# An antibody against the UPF0235 protein LCM4573_19250

An arginine on a strand of the target lies close to another arginine on the starting antibody, an unusual meeting of like charges. The target is the UPF0235 protein LCM4573_19250 from Pseudomonadota, and the binder is an antibody Fv.

Target sequence: MSRPYSRQSDHVRLSIRLTPNARRDGFDEIEIGADGEAYLKARVTEVPEGGKANKALIVLLAGKLKRPKSSISILSGETARKKILRIDGDPEEIMERLEAALRG

Starting antibody: VH: QVQLQQSDAELVKPGASVKISCKASGYNFLNYSLHWVKQKPEQGLEWIGYIAAYDGLTKYNEKFKGKATLTADKSSSTAYMQLNSLTSEDSAVYFCKMRPLHYWGQGTTLTVSS VL: DIVMTQSQKFMSTSLGNRVSVTCKASQNIENAVAWFQQKPGQSPKTLIYSASNRQSGVPDRFTGSGSGTDFTLTINNVQSEDLAEYFCQQDYRSALTFGGGTKLEIK

Structure prediction before any mutation:
């Protein structure tokens, strides 16, 4: 099954489809796009303007992974709903935490 | 620049415990795991375990469960390894190292003798 | 789990020569290998990561190659300060495993 994340030598890349203005923060299912790429669907209550939804996404992800916000950054799609995030650290540790968060 | 500074060599008696420290600087201590490795001259290098500094998550080599306990102090950017119930088989040089950034501490020699 | 094998325990060479140290992984680890040098009485020093990337400050006479299961550290124009033991390490799993080491002697 295609996963929304990929291992790099010193980080993990995570593909997100972000929905702002939601009722609750949280993760949804993995979506396979028309391009065949997997995205983790995420919802935040924050508005998209001024980078607020992006900051809320980082907070949500940091909480779910039990990792510091400072390890998470946006690589691409800063103004788009489809984003690629960088998660610094031990790639295997991060992937295990992602799998745990996806089951929960 | 990344630096991992380990505590001084230890000479201890069998049955005792020892706590070896590894102080990190030059990187964000909370973003990365700190690994511990044992080296004996004829037995090579053995991975002991790691600690994720942010939430304290540990993983251990099964061989070292019960022998080693890993902790970290976020405020001082220092990782610790306690070794319990020491025997002559625990005499070795112990290293801390980062992953994935591949920096090594200078090593701490532990000698267990009666 | 992942066994790293350095089949040559000991190698001897002369100044200026080219020497290759080999390492075999028990499973496909992509490019996830690091090489480190340990001189007598000193701590390890990382030379190569991700199979072929040189760590900052490492002379370019050290090169790494390979992928999958077979990896090579090559030292060109061997210098007297290269007297050391050389280890490979898999970096694919967080449960790190190491090759047994290859001691390089310089005649």
């Amino acid at each position: 099954m295609s996963r929304p994340y990929s291992r790099q030598s010193d980080h993990v890349r995570l593909s997100i489809r972000l929905t702002p203005n939601a009722r609750r923060d949280g993760f949804d299912e993995i979506e396979i796009g028309a391009d065949g790429e997997a995205y983790l669907k995420a919802r935040v209550t924050e508005v998209p303007e001024g980078g607020k939804a992006n900051k809320a996404l980082i907070v949500l992800l940091a909480g779910k992974l039990k990792r510091p916000k400072s390890s998470i950054s946006i690589l691409s799609g800063e103004t788009a709903r489809k984003k690629i995030l960088r998660i610094d650290g031990d790639p295997e540790e991060i992937m295990e935490r992602l799998e745990a968060a996806l089951r929960g | 620049q990344v630096q991992l500074q380990q505590s001084d060599a230890e000479l201890v008696k069998p049955g005792a415990s020892v706590k070896i420290s590894c102080k990190a600087s030059g990187y964000n201590f909370l973003n990365y795991s700190l690994h511990w490795v044992k080296q004996k001259p004829e037995q090579g290098l053995e991975w002991i375990g790691y600690i994720a500094a942010y939430d304290g998550l540990t993983k251990y080599n099964e061989k070292f469960k019960g022998k080693a306990t890993l902790t970290a102090d976020k405020s001082s950017s220092t990782a610790y390894m306690q070794l319990n119930s020491l025997t002559s088989e625990d005499s070795a040089v112990y290293f801390c190292k980062m992953r994935p950034l591949h920096y090594w501490g200078q090593g701490t020699t532990l000698t267990v003798s009666s | 789990d992942i066994v790293m094998t350095q089949s040559q325990k000991f190698m001897s060479t002369s100044l200026g020569n080219r020497v290759s140290v080999t390492c075999k992984a028990s499973q496909n680890i992509e490019n996830a290998v690091a090489w480190f040098q340990q001189k007598p009485g000193q701590s390890p020093k990382t030379l190569i990561y991700s199979a072929s990337n040189r760590q900052s400050g490492v002379p370019d006479r050290f090169t790494g190659s390979g992928s999958g299961t077979d990896f090579t550290l090559t030292i060109n124009n061997v210098q007297s300060e290269d007297l050391a033991e050389y280890f490979c390490q898999q970096d694919y799993r967080s449960a790190l495993t190491f090759g047994g080491g290859t001691k390089l002697e310089i005649k």

All structures and outcomes here are computed, and none has been checked by experiment.

Antibody residues are marked HC (heavy chain) or LC (light chain) and numbered sequentially along each chain, while unmarked residues belong to the target. Each round is built on, and compared with, the best design so far, called the parent sequence.

## The D88 to E93 stretch and its surroundings

HC Y32 rests against D88 and G89, so what does HC Y32H do? Predicted binding is reduced. Histidine still touches G89 but no longer D88, and the smaller ring probably covers this surface less well.

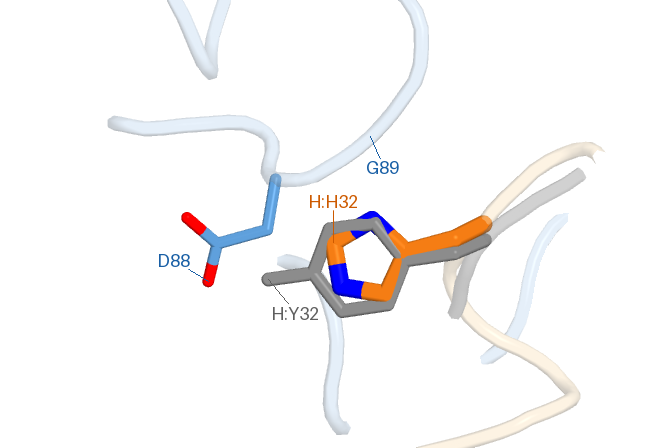
HC Y32H beside D88 and G89, with the old side chain gray, the new one orange and target residues blue. Each close-up shows one of several predicted models, with close polar atoms joined by dashes; the text counts only contacts that most of the models share.

How does HC S33N + LC S94Q fare, when HC S33 hydrogen-bonds to E93 and LC S94 to D90 and E92? The pair ranks worse. HC N33 still bonds to E93, but LC Q94 keeps only its backbone bond to E92 and otherwise just leans on the acids. Either amide may be too long for a place that serine fits.

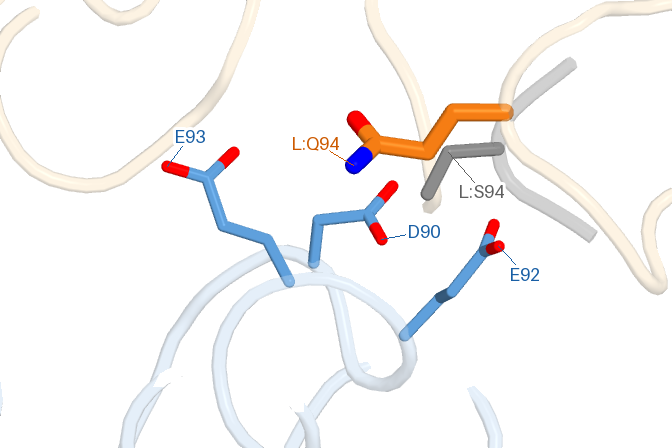
LC S94Q with D90, E92 and E93.

What comes of HC P100L, at a proline lying against D10 and G89? The calculation strongly disfavors it. Leucine also reaches D90 and P91, but the HC N31 bond to S70 and the LC R93 salt bridge to E92 disappear. Its bulk seems to disturb the fit elsewhere.

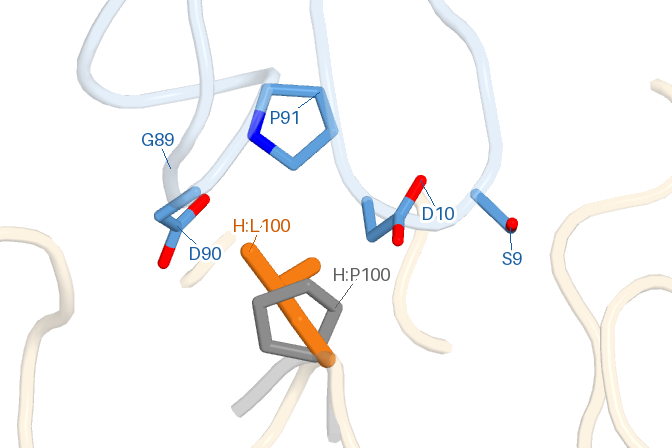
HC P100L near D10, G89, D90 and P91.

What about HC N28Y + LC S94D, which replaces hydrogen-bond partners of S70 and of D90 and E92, respectively? The modelled interaction gets much weaker. HC Y28 finds no lasting contact, and LC D94 loses the serine's bonds and sits near E96. Repulsion between acids is a likely contributor, though the swaps are not tested separately.

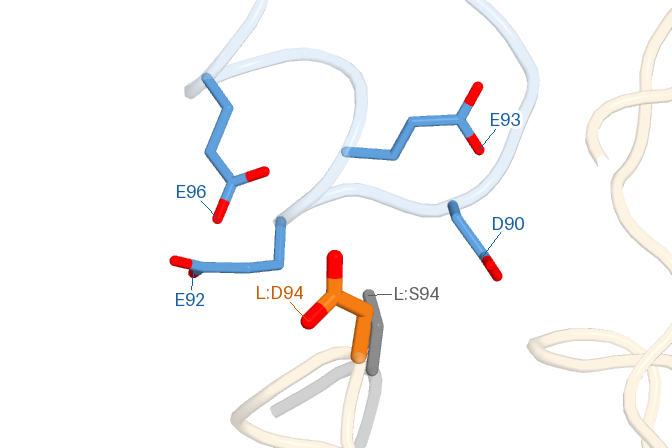
LC S94D among D90, E92, E93 and E96.

With HC L57 against R97 and HC P100 against D10 and G89, what follows from HC L57D + HC P100Q? This design ranks worse. HC D57 forms a salt bridge with R97, but HC Q100 moves to D90 and P91, the pose shifts, and hydrogen bonds to S70 and E92 are lost. The new charge pair apparently cannot pay for the rearrangement.

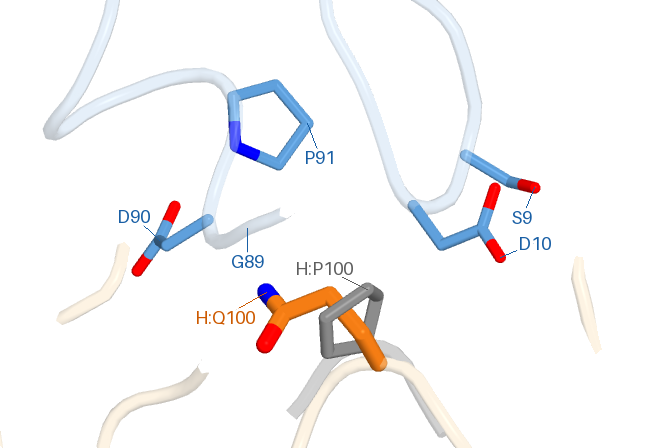
HC P100Q near D10, G89, D90 and P91.

## The first HC loop, from S70 to E93

HC N28 and HC N31 both hydrogen-bond to S70, and HC N31 also meets R67 and S71, so what does HC N28L + HC N31L change? Predicted binding drops. HC L28 has no stable partner, while HC L31 retains the backbone bond to R67 and the contact with S71. Leucine side chains cannot hydrogen-bond, and leaving S70 without either partner may explain the loss.

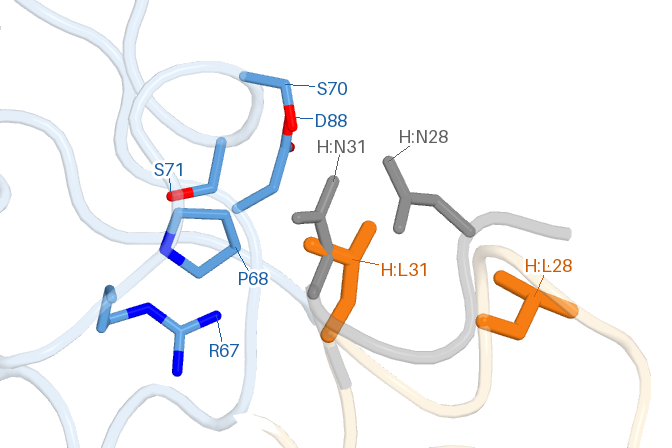
HC N28L and HC N31L near R67, S70 and S71.

Where does HC S33Y + HC R99N lead, given that the serine bonds to E93 and the arginine pairs with D90 close to R7? It ranks far worse, and the calculation cannot place the antibody reliably. Crowding by tyrosine and loss of the positive charge are both plausible, but there are no trustworthy contacts to decide between them.

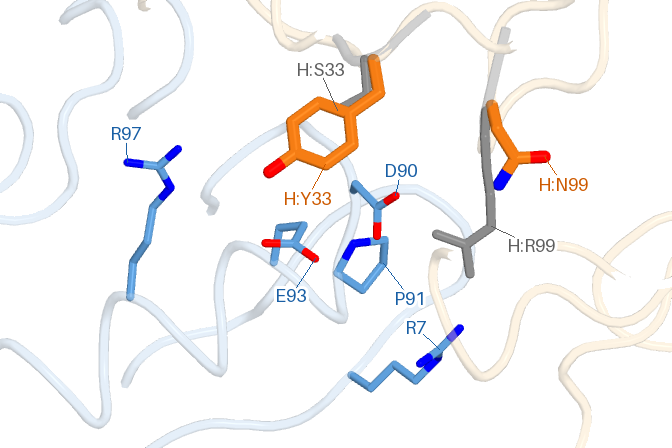
HC S33Y and HC R99N with R7, D90 and E93.

And HC S33E alone, again replacing the hydroxyl that bonds to E93? Predicted binding is sharply reduced, with no dependable binding arrangement. Glutamate would bring a longer, negative side chain up to D90 and E93, which probably repel it.

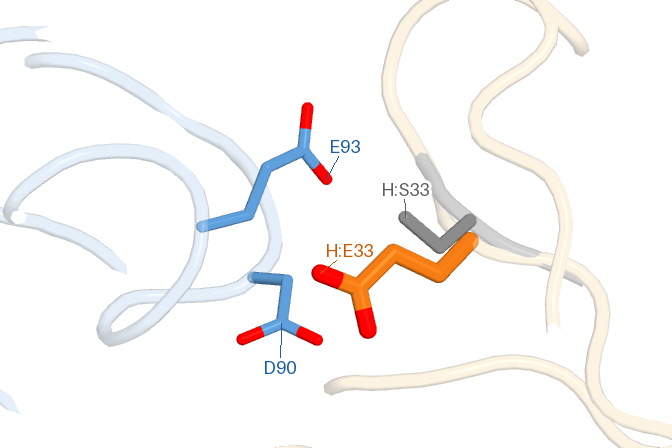
HC S33E laid onto the parent sequence's pose, beside D90 and E93.

## The LC loops at R7 and E92

LC Y92 bonds to R7 through its backbone and LC S94 bonds to D90 and E92, so what is the effect of LC Y92L + LC S94T? The calculation favors the pair, and both swaps enter the parent sequence. LC L92 keeps the bond to R7, which needs no particular side chain. LC T94 holds E92 by its backbone and nestles against it, and HC P100 now touches P91. A slightly snugger fit may be responsible, but neither swap can be credited alone.

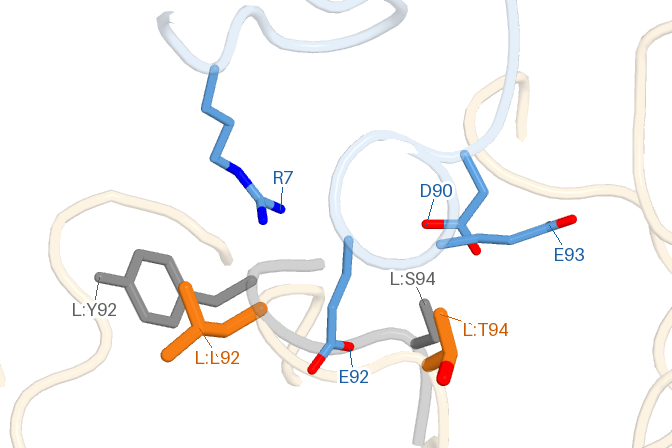
LC Y92L and LC S94T with R7, D90 and E92.

What happens with LC A32Y, at an alanine that has no regular contact with the target? The modelled interaction gets stronger, and the swap is carried forward. Tyrosine reaches R7. Aromatic rings pair well with arginine's flat, charged end, so this probably adds useful surface where alanine is too short.

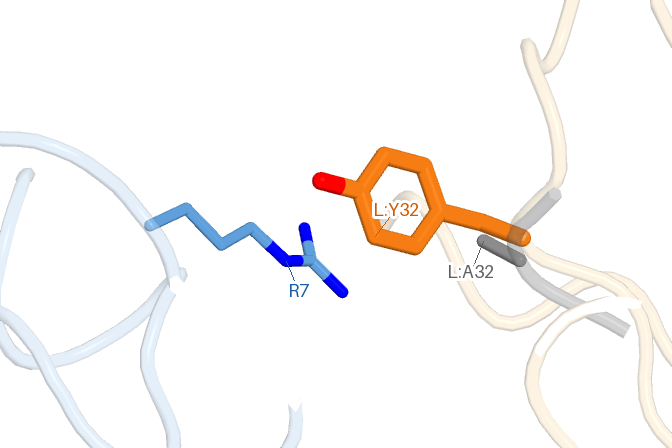
LC A32Y beside R7.

## The HC loops along E93 and R97

How does HC N28S + HC S33H compare, replacing the residues that bond to S70 and E93? It ranks worse. HC S28 loses touch with the target. HC H33 keeps a bond to E93 and presses on D90, while HC D55 leaves K66. The ring may be too large here, even though it can hydrogen-bond.

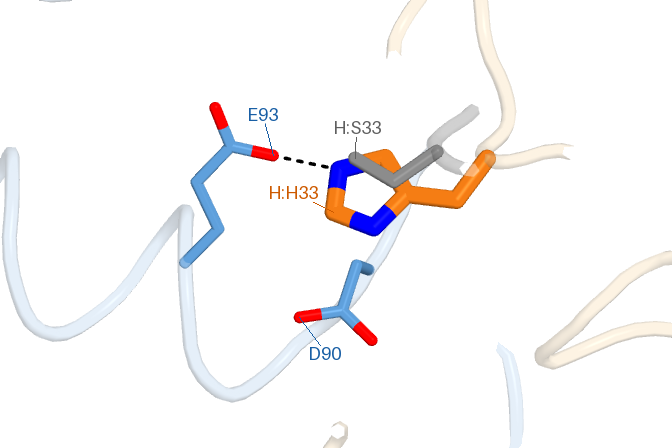
HC S33H with D90 and E93.

HC D55 touches K66 and forms a salt bridge with R97, so does the extra length of HC D55E matter? Predicted binding is reduced. The salt bridge survives, but glutamate loses K66 and comes close to E93. The longer side chain likely carries its charge too near the target's own acid.

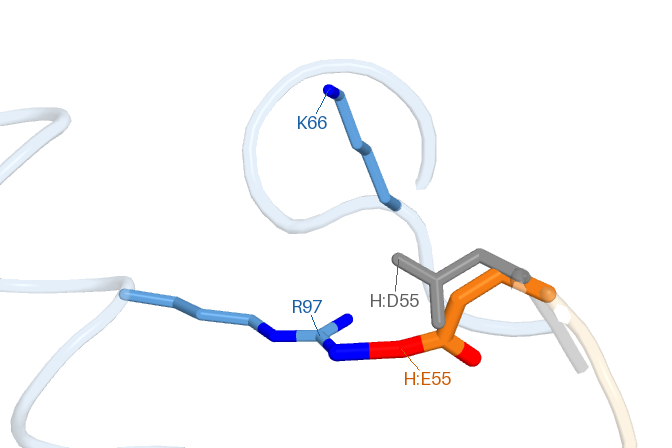
HC D55E with K66 and R97.

What does HC L57Y + HC R99H bring, when the leucine only grazes R97 and the arginine pairs with D90 near R7? The calculation disfavors it. HC Y57 makes no more of R97, and HC H99 touches D90 without a salt bridge. Losing a positive charge beside the acidic patch may cost more than relieving the repulsion from R7 gains.

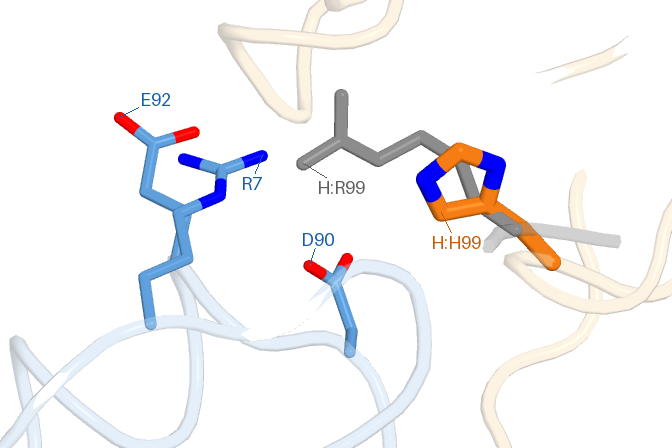
HC R99H with R7, D90 and E92.

## D90 and the K66 to S71 rim

HC N28 bonds to S70 and HC P100 now lies across D10, G89, D90 and P91, so how does HC N28T + HC P100A turn out? Predicted binding is improved, and both swaps join the parent sequence. HC T28 only brushes S70, and HC A100 touches just D90. That acid gives up its salt bridge with HC R99 but gains hydrogen bonds from HC H35 and the HC S33 backbone, while HC Y50 meets E93. Alanine plausibly makes room for this arrangement, although its share is not isolated.

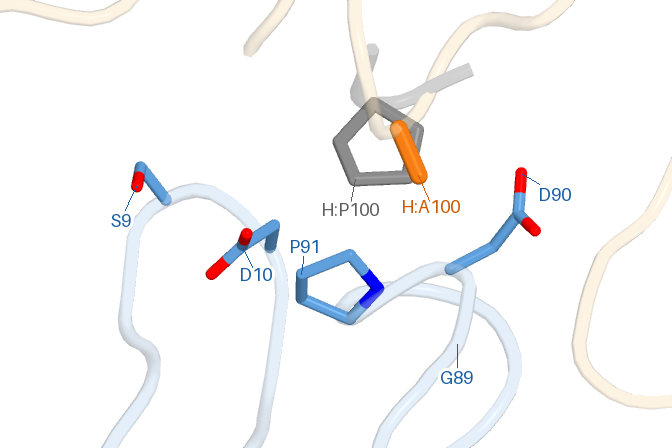
HC P100A near D10, G89, D90 and P91.

What of HC Y54V + LC L92Q, where the tyrosine covers K66, R67 and P68 and the leucine's backbone bonds to R7? Predicted binding is essentially unchanged, and the parent sequence stays. HC V54 touches only P68, which HC L30 now also reaches, and LC Q92 keeps the backbone bond. Both positions seem tolerant, unless opposing effects cancel.

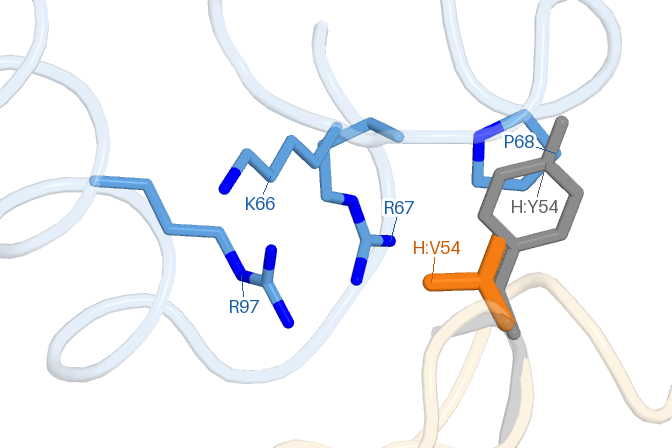
HC Y54V with K66, R67 and P68.

What if HC D55Y puts a ring in place of the acid that touches K66 and pairs with R97? The design ranks far worse. Tyrosine lies against K66 and R67, but the salt bridge is gone, as are the bonds from HC N31 to S70 and HC H35 to D90. This basic patch appears to suit a short acid better than a broad ring.

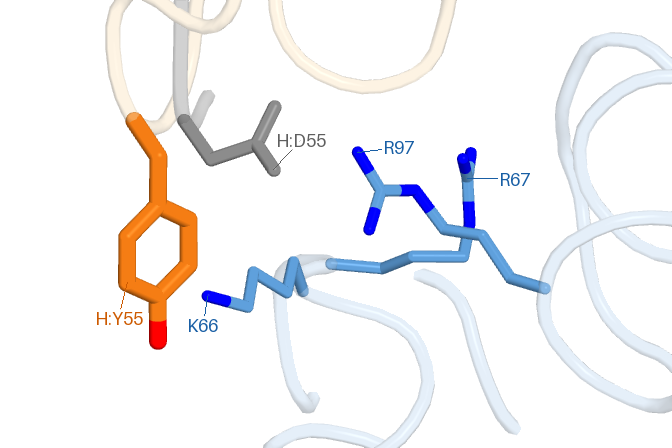
HC D55Y with K66, R67 and R97.

HC N31 meets R67, S70 and S71, and LC T94 bonds to E92, so what results from HC N31T + LC T94E? The modelled interaction weakens greatly. HC T31 keeps the backbone bond to R67 but trades S70 and S71 for D88. LC E94 loses the bonds to E92 and approaches E96, echoing the earlier aspartate. Lost hydrogen bonds and repulsion may both count.

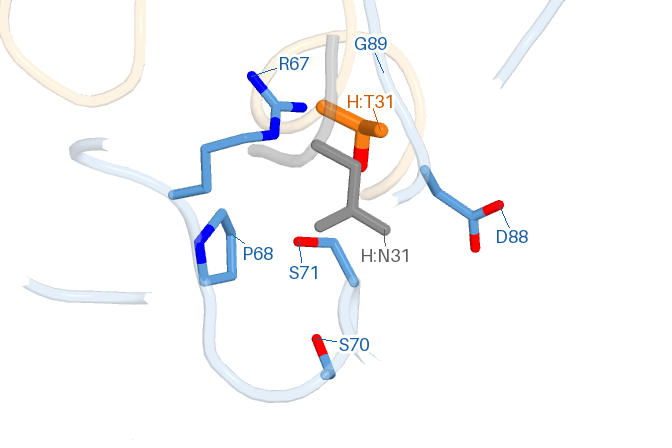
HC N31T near R67, S70, S71 and D88.

HC S33 bonds to E93 and, through its backbone, to D90, so what does HC S33G do? It is disfavored by the calculation. Glycine holds neither acid, and HC H35 also lets go of D90, though HC Y50 picks up a bond to E93. Serine's hydroxyl evidently contributes something that small size alone does not.

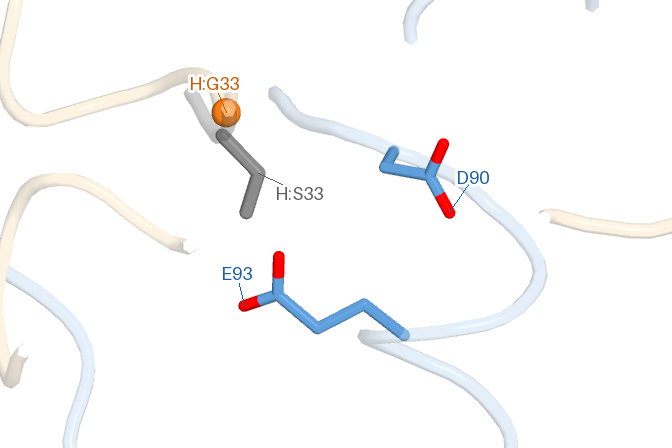
HC S33G with D90 and E93.

## The whole interface

The best design carries HC N28T + HC P100A + LC A32Y + LC Y92L + LC S94T. It ranks far better than the starting antibody, and its interface is predicted with confidence.

Final antibody: VH: QVQLQQSDAELVKPGASVKISCKASGYTFLNYSLHWVKQKPEQGLEWIGYIAAYDGLTKYNEKFKGKATLTADKSSSTAYMQLNSLTSEDSAVYFCKMRALHYWGQGTTLTVSS VL: DIVMTQSQKFMSTSLGNRVSVTCKASQNIENYVAWFQQKPGQSPKTLIYSASNRQSGVPDRFTGSGSGTDFTLTINNVQSEDLAEYFCQQDLRTALTFGGGTKLEIK

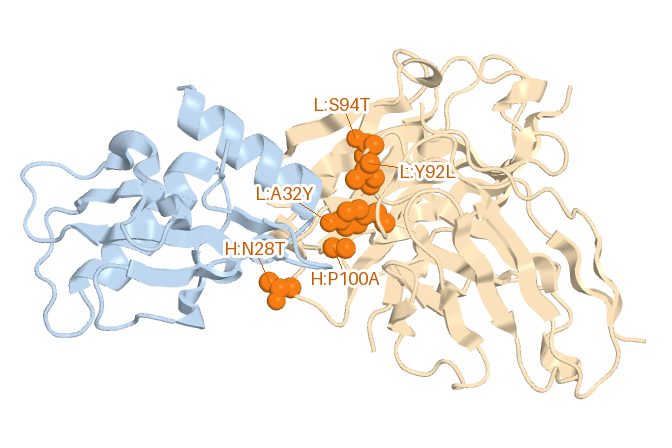
The final complex, with the target pale blue, the antibody pale orange and the side chains that differ from the start as orange spheres.

What does this target want from a binder? At the acidic patch of D90, E92 and E93, the predictions favor compact hydrogen-bonding side chains: serine at HC 33, histidine at HC 35 and threonine at LC 94. Alanine at HC 100 and arginine at HC 99, now paired with E92, complete that region.

At R7 they favor tyrosine at LC 32, alongside backbone bonds from LC 91 and LC 92. Elsewhere the favored design keeps HC D55 for R97, HC K59 for E96, HC N31 for S70 and HC Y32 over G89. The HC 28 bond to S70 looks dispensable, and HC 54 and LC 92 appear to allow some variety.

The predictions argue against acids at HC 33 or LC 94, anything larger or smaller than serine among the residues tried at HC 33, bulk at HC 100, and a longer or uncharged residue at HC 55. Several of these lessons rest on paired swaps and are less certain than those from single ones.